# Editing a minibinder against a head decoration protein

The target is the head decoration protein from Desulfosarcina.

Target sequence: MEVQDTEVVSQLIAGETHEMKPVTIASGAGELARGTVLGLVTASNQYNQHNPAGSDGTETARAILVGDVDATSEDVSALAYVLGKFRTSDLIWPGGITDTQKEAALLDLQDRGILVDTDWS

Starting minibinder: SNRKLTKEDYKEIERRMERLIKLVEKDGMPFDKNMRNNIIEAVVAEMFGSDPEFTEFLKENYEELKKIFEELRKKQQ

Predicted starting complex, target first:
């Protein structure tokens, strides 16, 4: 008996819907709130707010900030979501980001396993 | 805000805090003031973040949440 059973797909989600990682937020990032989309500064392996116009690595969205931080004057240890499913409307974007840039960032997040719900109603 | 923590809330808070404490220990990241605050905020936001008064709830319960965190940290040592 052959079983073509799509119910197995739901078992790919183990227990929890998200994973967190400790990260360093780079000095100079300023005050960032929970839900801020983050990119990785490749030279330092530190995180900063996603900057779609950047060239230091932060132009690729990679994580979502878990809690508020103030990294104005020093590096800050924090948590970031690196896997899971999140509401698009809860994400915090840099000022001036265009819809096209948001779409690219969401695809970058998806490539890393950070899924977002559409806000369709 | 008069949202009170139930016994069930305390158990869930402890479970979530303990998991995050172990995550940070495994990674070797320091447990400074900011990491403690981030763990507390993450637990409260994930449990109560749909509440429009989430920020007020966090402020009203913050010192108690810090005590729970510190007690859990002691138990792991």
């Amino acid at each position: 008996m052959e079983v073509q059973d799509t119910e197995v797909v739901s078992q790919l989600i183990a227990g929890e819907t998200h994973e967190m990682k400790p990260v360093t937020i780079a000095s100079g990032a300023g005050e960032l709130a929970r839900g801020t989309v983050l990119g990785l500064v490749t030279a330092s392996n530190q995180y900063n707010q996603h900057n779609p116009a950047g060239s230091d690595g932060t132009e690729t969205a990679r994580a979502i900030l878990v809690g508020d931080v103030d990294a104005t004057s020093e590096d800050v240890s924090a948590l970031a979501y690196v896997l899971g499913k999140f509401r698009t409307s809860d994400l915090i974007w840099p000022g001036g980001i265009t819809d096209t840039q948001k779409e690219a960032a969401l695809l970058d997040l998806q490539d890393r396993g950070i899924l977002v719900d559409t806000d369709w109603s | 805000s008069n949202r009170k923590l139930t016994k069930e809330d305390y158990k869930e808070i402890e479970r979530r805090m303990e998991r995050l404490i172990k995550l940070v220990e495994k990674d070797g990241m320091p447990f400074d003031k900011n990491m403690r605050n981030n763990i507390i905020e993450a637990v409260v936001a994930e449990m109560f973040g749909s509440d429009p008064e989430f920020t007020e709830f966090l402020k009203e319960n913050y010192e108690e949440l810090k005590k729970i965190f510190e007690e859990l940290r002691k138990k792991q040592q």

Every structure and outcome here is a computed prediction, with no binding measurements behind it.

## Trial 1: M29Y, M35K and E41R

Together, M29Y, M35K and E41R are predicted to destabilize the complex severely. In the starting design, the binder's Met29 rests on target Pro22, Val23 and Ser77, and its Met35 on Ser77, Ala78 and Leu79. Binder Glu41 lies near the like-charged target Asp68, so arginine might seem suitable, but the variant cannot be placed reliably. Putting charged lysine against a largely nonpolar patch is one possible cause. The starting design remains the current lead.

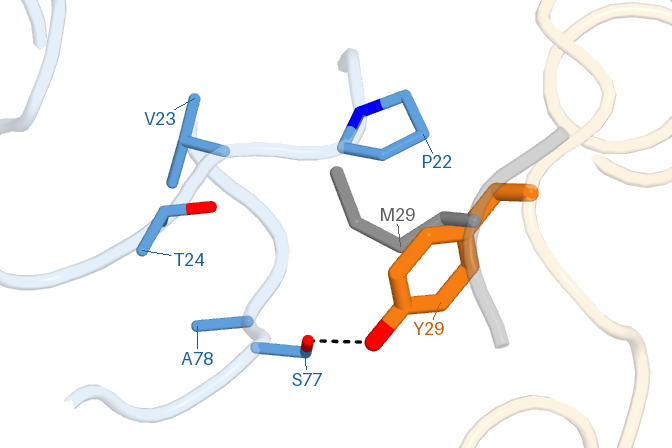
The binder's M29Y edit, with the old side chain gray, the new one orange, and target residues including Pro22, Val23 and Ser77 blue. Dashes in these pictures mark polar contacts in a single prediction; the text follows the consensus of the predictions, so the two can differ.

## Trial 2: E46Q and T55E

E46Q with T55E is expected to help greatly. Binder Glu46, on helix 2, hydrogen-bonds to target His18 and Tyr81 and lies against Met20, whereas neutral Gln46 only grazes Met20. Position 55, on helix 3, has no lasting contact in either form.

The binder shifts, bringing its Met29 against target Thr24 and forming hydrogen bonds from its Pro30 backbone to target Ser77 and from its Asn34 to the target's Asp70 backbone. This new seating may explain the gain, though neither edit is tested alone. Both enter the current lead.

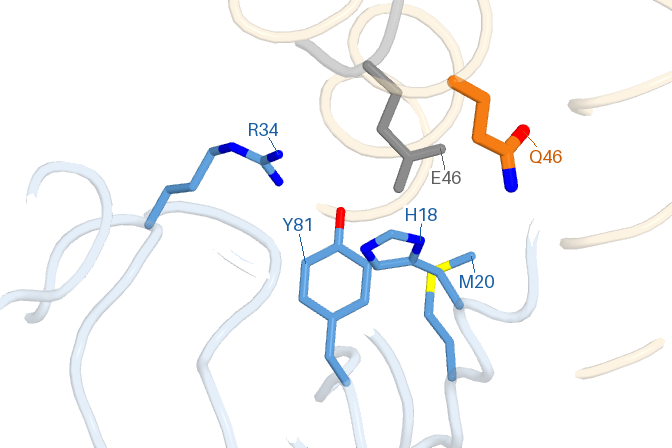
E46Q beside target His18, Met20 and Tyr81.

## Trial 3: L20I, D27I and N37T

A large destabilization is predicted for L20I, D27I and N37T. On helix 1, Ile20 keeps the contact with target Met20 and adds Leu79, while Ile27 stays on target Pro22. On helix 2, Thr37 loses asparagine's hydrogen bond to the target's Asp68 backbone, and the binder's Met29 and Pro30 give up interactions with target Ser77. These losses may outweigh the extra nonpolar contact. The edits are dropped.

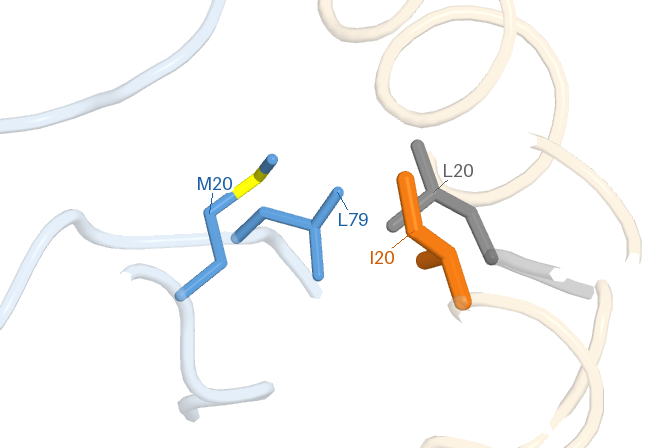
L20I with target Met20 and Leu79.

## Trial 4: M29S and N38L

Combining M29S and N38L is expected to hurt badly. The binder's loop residue Met29 spans target Pro22, Val23, Thr24 and Ser77, but little serine only brushes Pro22. Binder Asn38, on helix 2, hydrogen-bonds to the target backbone at Gly67, Asp68 and Leu79. Leucine is similar in size but has no polar side-chain atoms, and those bonds vanish. Either loss could be costly, and the current lead stands.

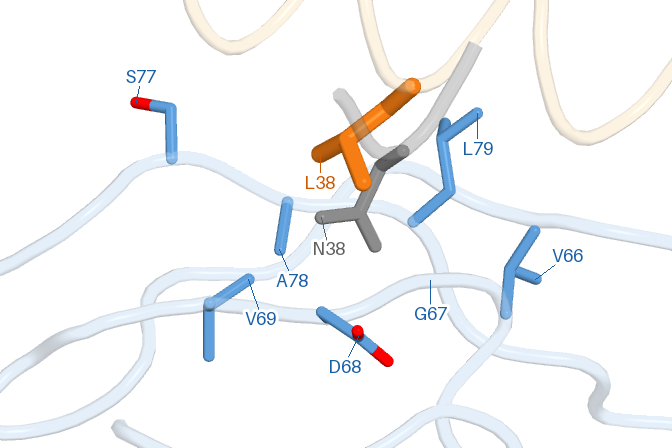
N38L among target Gly67, Asp68, Ala78 and Leu79.

## Trial 5: L23A, P30D and N34Q

L23A, P30D and N34Q are predicted to destabilize the complex sharply. Binder Ala23 still reaches target Pro22, but Asp30 loses proline's packing and backbone hydrogen bond with target Ser77. Binder Gln34 keeps the bond to the target's Asp70 backbone while leaving Val69 and Val76. The binder moves, and its Asn38 lets go of the backbone at target Gly67 and Asp68, so the damage seems to spread beyond the edited sites. Nothing is kept.

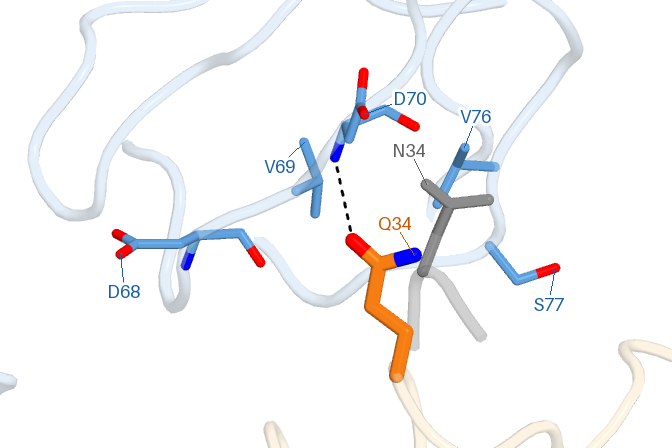
N34Q near target Val69, Asp70 and Val76.

## Trial 6: L20I, D32R and E41P

The set L20I, D32R and E41P is expected to hurt severely. In the current lead, binder Leu20 touches target Met20, while Asp32 and Glu41 hydrogen-bond to the target backbone at Ser77 and Asp68, respectively. The variant has no trustworthy placement. Proline lacks the amide hydrogen that a helix needs, so distortion of helix 2 is a plausible cause. The variant is set aside.

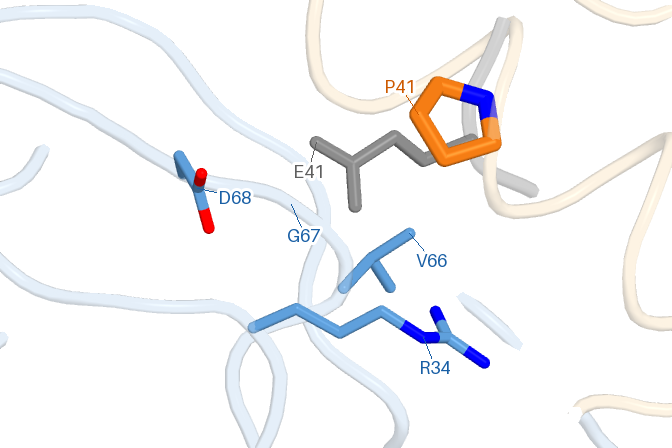
E41P near target Gly67 and Asp68, with the variant laid onto the earlier design's pose.

## Trial 7: N38R and S50H

With N38R and S50H, the predicted complex is far less stable, and the binding arrangement becomes uncertain. The binder's loop residue Ser50 only skims target Arg87 and Asp90, whereas its Asn38 fits closely against target Gly67, Ala78 and Leu79. A long, charged arginine in that tight site is the likelier problem. The current lead is unchanged.

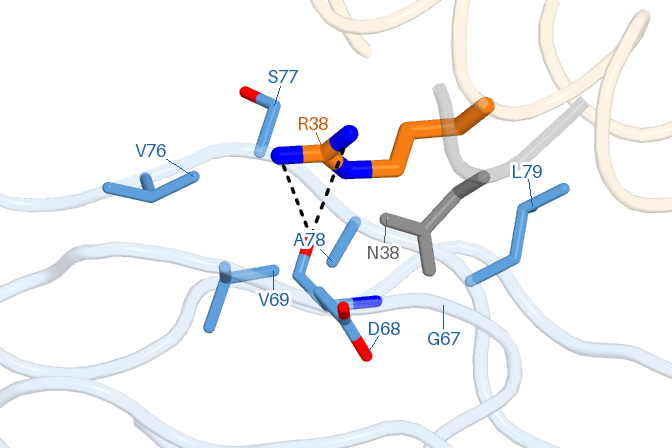
N38R beside target Gly67, Asp68, Ala78 and Leu79.

## Trial 8: L20R and E41D

L20R plus E41D is expected to hurt a great deal. Binder Arg20 still meets target Met20, but brings charge to a nonpolar contact. The shorter Asp41 stays on target Gly67 and loses the hydrogen bond to the Asp68 backbone. Binder Pro30 and Asn34 also lose their bonds to target Ser77 and Asp70, suggesting a generally looser fit. Both edits are discarded.

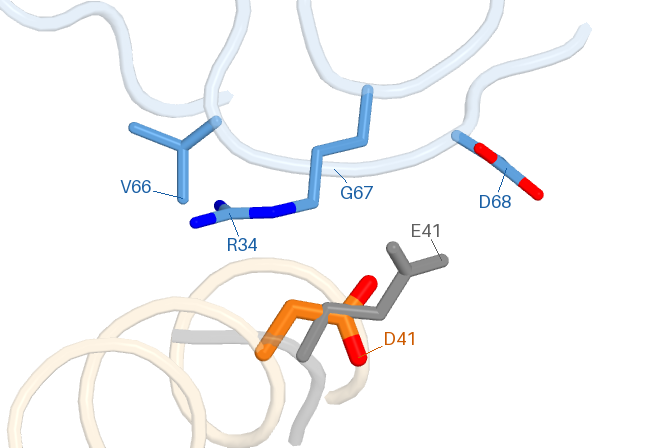
E41D with target Gly67 and Asp68.

## Trial 9: D27S and F54V

D27S and F54V are predicted to destabilize the complex. Binder Ser27 keeps aspartate's contact with target Pro22, and Val54 loses only phenylalanine's faint touch on target Arg34. The contacts do little to explain this result, though a smaller residue on helix 3 might loosen the binder's own fold. The current lead stays.

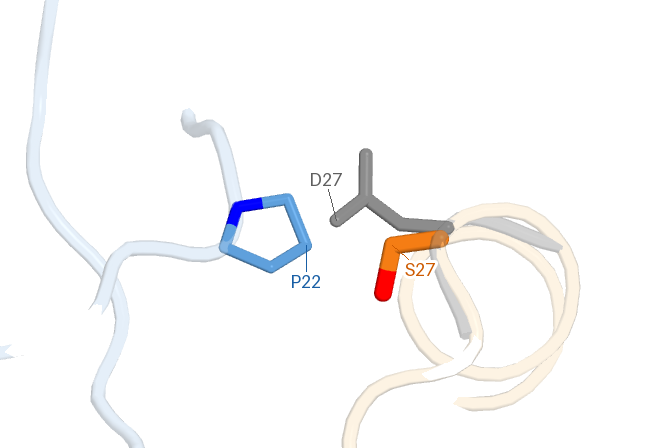
D27S next to target Pro22.

## Trial 10: M29F, E41M and A42G

M29F, E41M and A42G are predicted to stabilize the complex. Binder Phe29 covers target Pro22 and Val23, giving up Thr24 and Ser77. Binder Met41 loses glutamate's backbone hydrogen bond but removes a negative charge beside target Asp68, and it lies along Arg34, Val66 and Gly67. Binder Gly42 has only a glancing contact with target Met20, where alanine sat more firmly.

Less repulsion and broader packing at position 41 offer a reasonable explanation, but the edits' contributions cannot be separated. All three join the current lead.

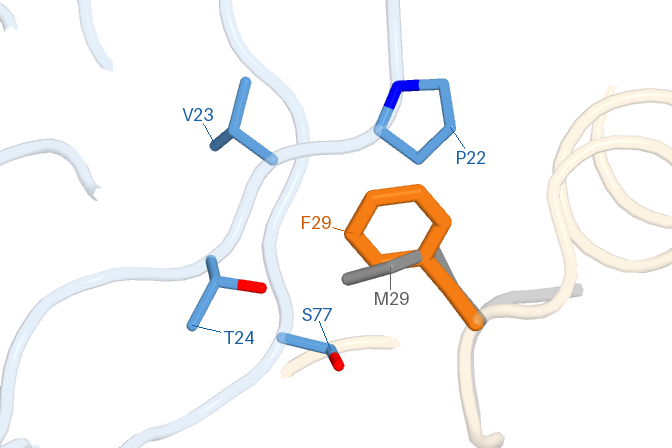
M29F with target Pro22, Val23, Thr24 and Ser77.

## Trial 11: N38H and D51P

The pair N38H and D51P is expected to hurt. Binder His38 preserves asparagine's hydrogen bonds to the target backbone, and loop position 51 stays clear of the target. However, binder Asn34 loses target Val69 and Asp70. The larger ring may displace this neighbor one helical turn away, or proline may alter the loop. Neither edit is retained.

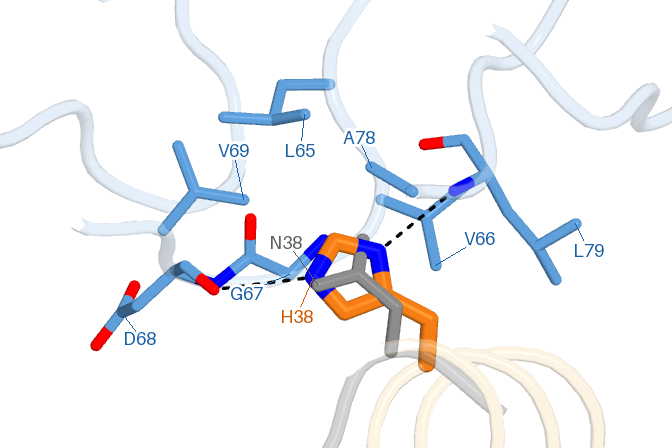
N38H among target Gly67, Asp68, Val69 and Leu79.

## Trial 12: N38H, P52K and R73K

N38H, this time with P52K and R73K, is predicted to destabilize the complex strongly. Binder His38 again keeps the backbone bonds, and neither lysine has a stable target contact. Yet the binder shifts, its Asn34 leaving target Val69 and its Met41 leaving target Arg34 and Val66. Edits away from the interface may affect how the helices sit. The current lead holds.

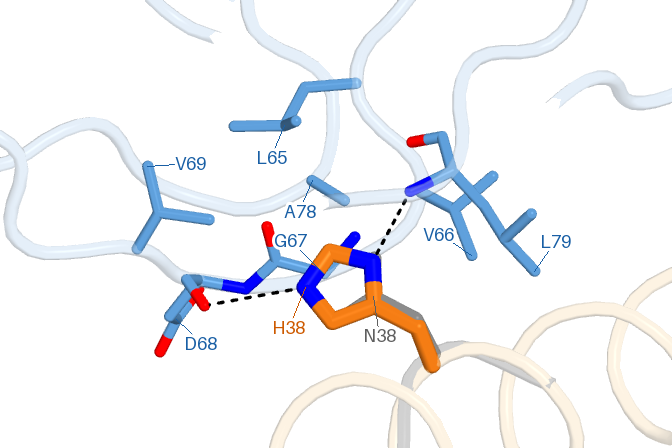
N38H near target Gly67, Asp68 and Leu79, with the old binder laid onto the new pose.

## Trial 13: I13V, N38Q and A45T

Destabilization is the prediction for I13V, N38Q and A45T. Binder position 13 stays off the target, Gln38 retains the backbone bonds, and Thr45 gains a hydrogen bond to target Arg34. Against that, binder Asn34 loses target Val69 and Asp70, and Met41 loses target Val66. Like histidine, glutamine may supply suitable polar groups on too large a frame. These edits are left behind.

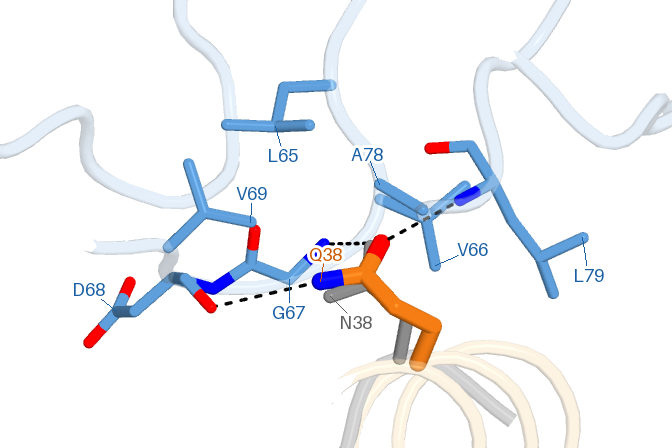
N38Q beside target Gly67, Asp68, Ala78 and Leu79.

## Trial 14: N38H and S50D

N38H with S50D is expected to make little difference. Binder His38 keeps the backbone bonds, while Asn34 again loses target Val69 and Asp70. The binder's new Asp50 forms a salt bridge with target Arg87, its Arg19 forms another with target Glu19, and its Gln46 hydrogen-bonds to target His18. Gains and losses may roughly cancel, and the current lead is not replaced.

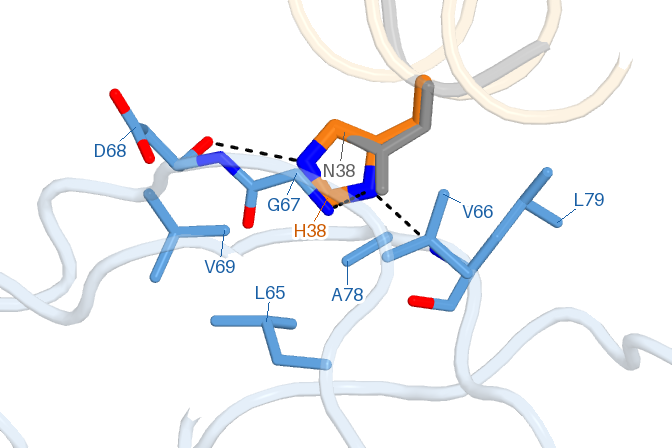
N38H with target Gly67, Asp68 and Leu79, the old binder laid onto the new pose.

## Trial 15: L20F, N34H and A45L

Taken together, L20F, N34H and A45L are expected to hurt. Binder Phe20 adds target Leu79 to its Met20 contact, while Leu45, like alanine, makes only light contact. Binder His34 stays against target Val69 and Val76 but loses the bond to the Asp70 backbone, and Asn38 loses its bond to target Asp68. A new salt bridge from binder Glu55 to target Arg34 apparently cannot compensate. The variant is dropped.

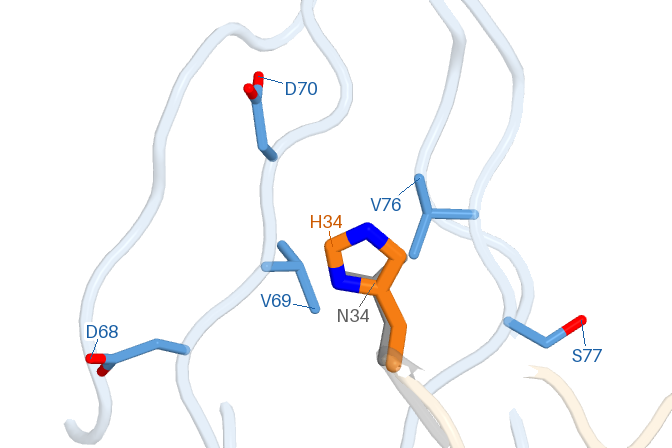
N34H near target Val69, Asp70 and Val76.

## Trial 16: M35F and M41F

M35F and M41F are predicted to destabilize the complex greatly. Binder Phe35 still covers target Ser77, Ala78 and Leu79, but the main-chain hydrogen bond between position 35 and Ser77 is gone. Binder Phe41 keeps target Arg34 and Val66 and loses Gly67. Other binder contacts rearrange, with Asp27 leaving target Pro22 and Asn34 leaving target Val69. Rigid rings may fit here less well than flexible methionines, which the current lead retains.

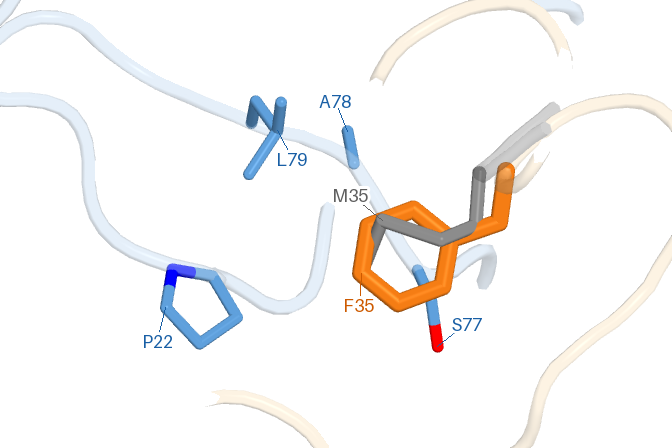
M35F against target Ser77, Ala78 and Leu79.

## Trial 17: D32E, M35R and A45L

D32E, M35R and A45L are expected to hurt heavily, leaving no dependable model of the complex. Binder Asp32 and Ala45 are only marginal contacts in the current lead, whereas Met35 lies against target Ser77, Ala78 and Leu79. As with lysine in trial 1, charge at position 35 is a suspect, though other edits accompany it both times. None is carried forward.

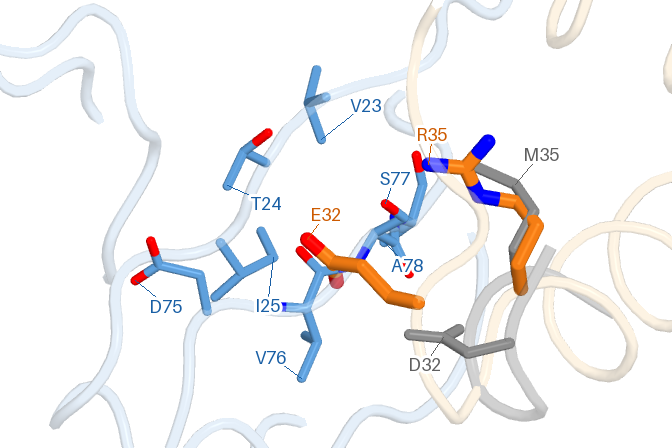
M35R and D32E near target Val76, Ser77 and Ala78, with the variant laid onto the earlier design's pose.

## The final design

The best design overall comes from trial 10 and carries M29F, E41M, A42G, E46Q and T55E. It is predicted to form a far more stable complex than the starting design, with a confidently modelled interface.

Final sequence: SNRKLTKEDYKEIERRMERLIKLVEKDGFPFDKNMRNNIIMGVVAQMFGSDPEFEEFLKENYEELKKIFEELRKKQQ

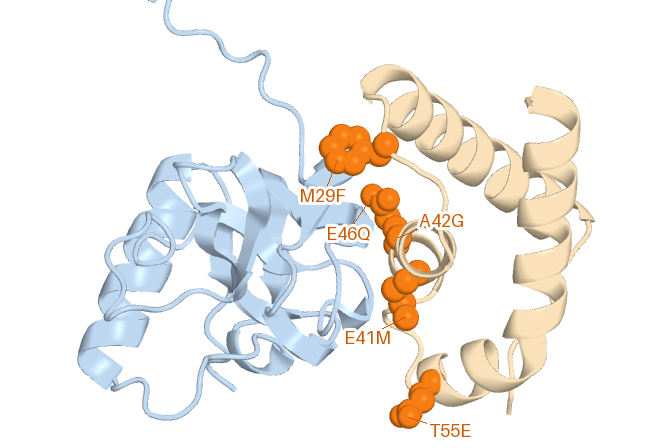
The final complex, with the target pale blue, the binder pale orange, and side chains that differ from the start as orange spheres.

## What this target wants from a binder

The predictions favor a helix 2 that pairs compact polar residues with flexible nonpolar ones. Binder Asn38 bonds to the target backbone at Gly67, Asp68 and Leu79, and Asn34 bonds to that of Asp70 while touching Val69 and Val76. No variant replacing either asparagine improves the prediction. Methionine suits binder position 35, over target Ser77 to Leu79, and position 41, along target Arg34, Val66 and Gly67. Binder Ile39 adds nonpolar contact with target Leu79.

Helix 1 and the following loop complete the interface: Leu20 meets target Met20, Leu23 and Asp27 meet Pro22, a large nonpolar Phe29 covers Pro22 and Val23, and Pro30 rests on Ser77. The favored design also has neutral glutamine at binder position 46 and glutamate at 55, though neither holds the target directly.

Since every trial combines edits, the cautions are inferences. The predictions argue against charge at binder positions 20 and 35, a tiny residue at 29, leucine or arginine at 38, proline within helix 2, and paired aromatic rings at 35 and 41. They favor preserving the hydrogen bonds to the target's backbone over adding contacts at their expense.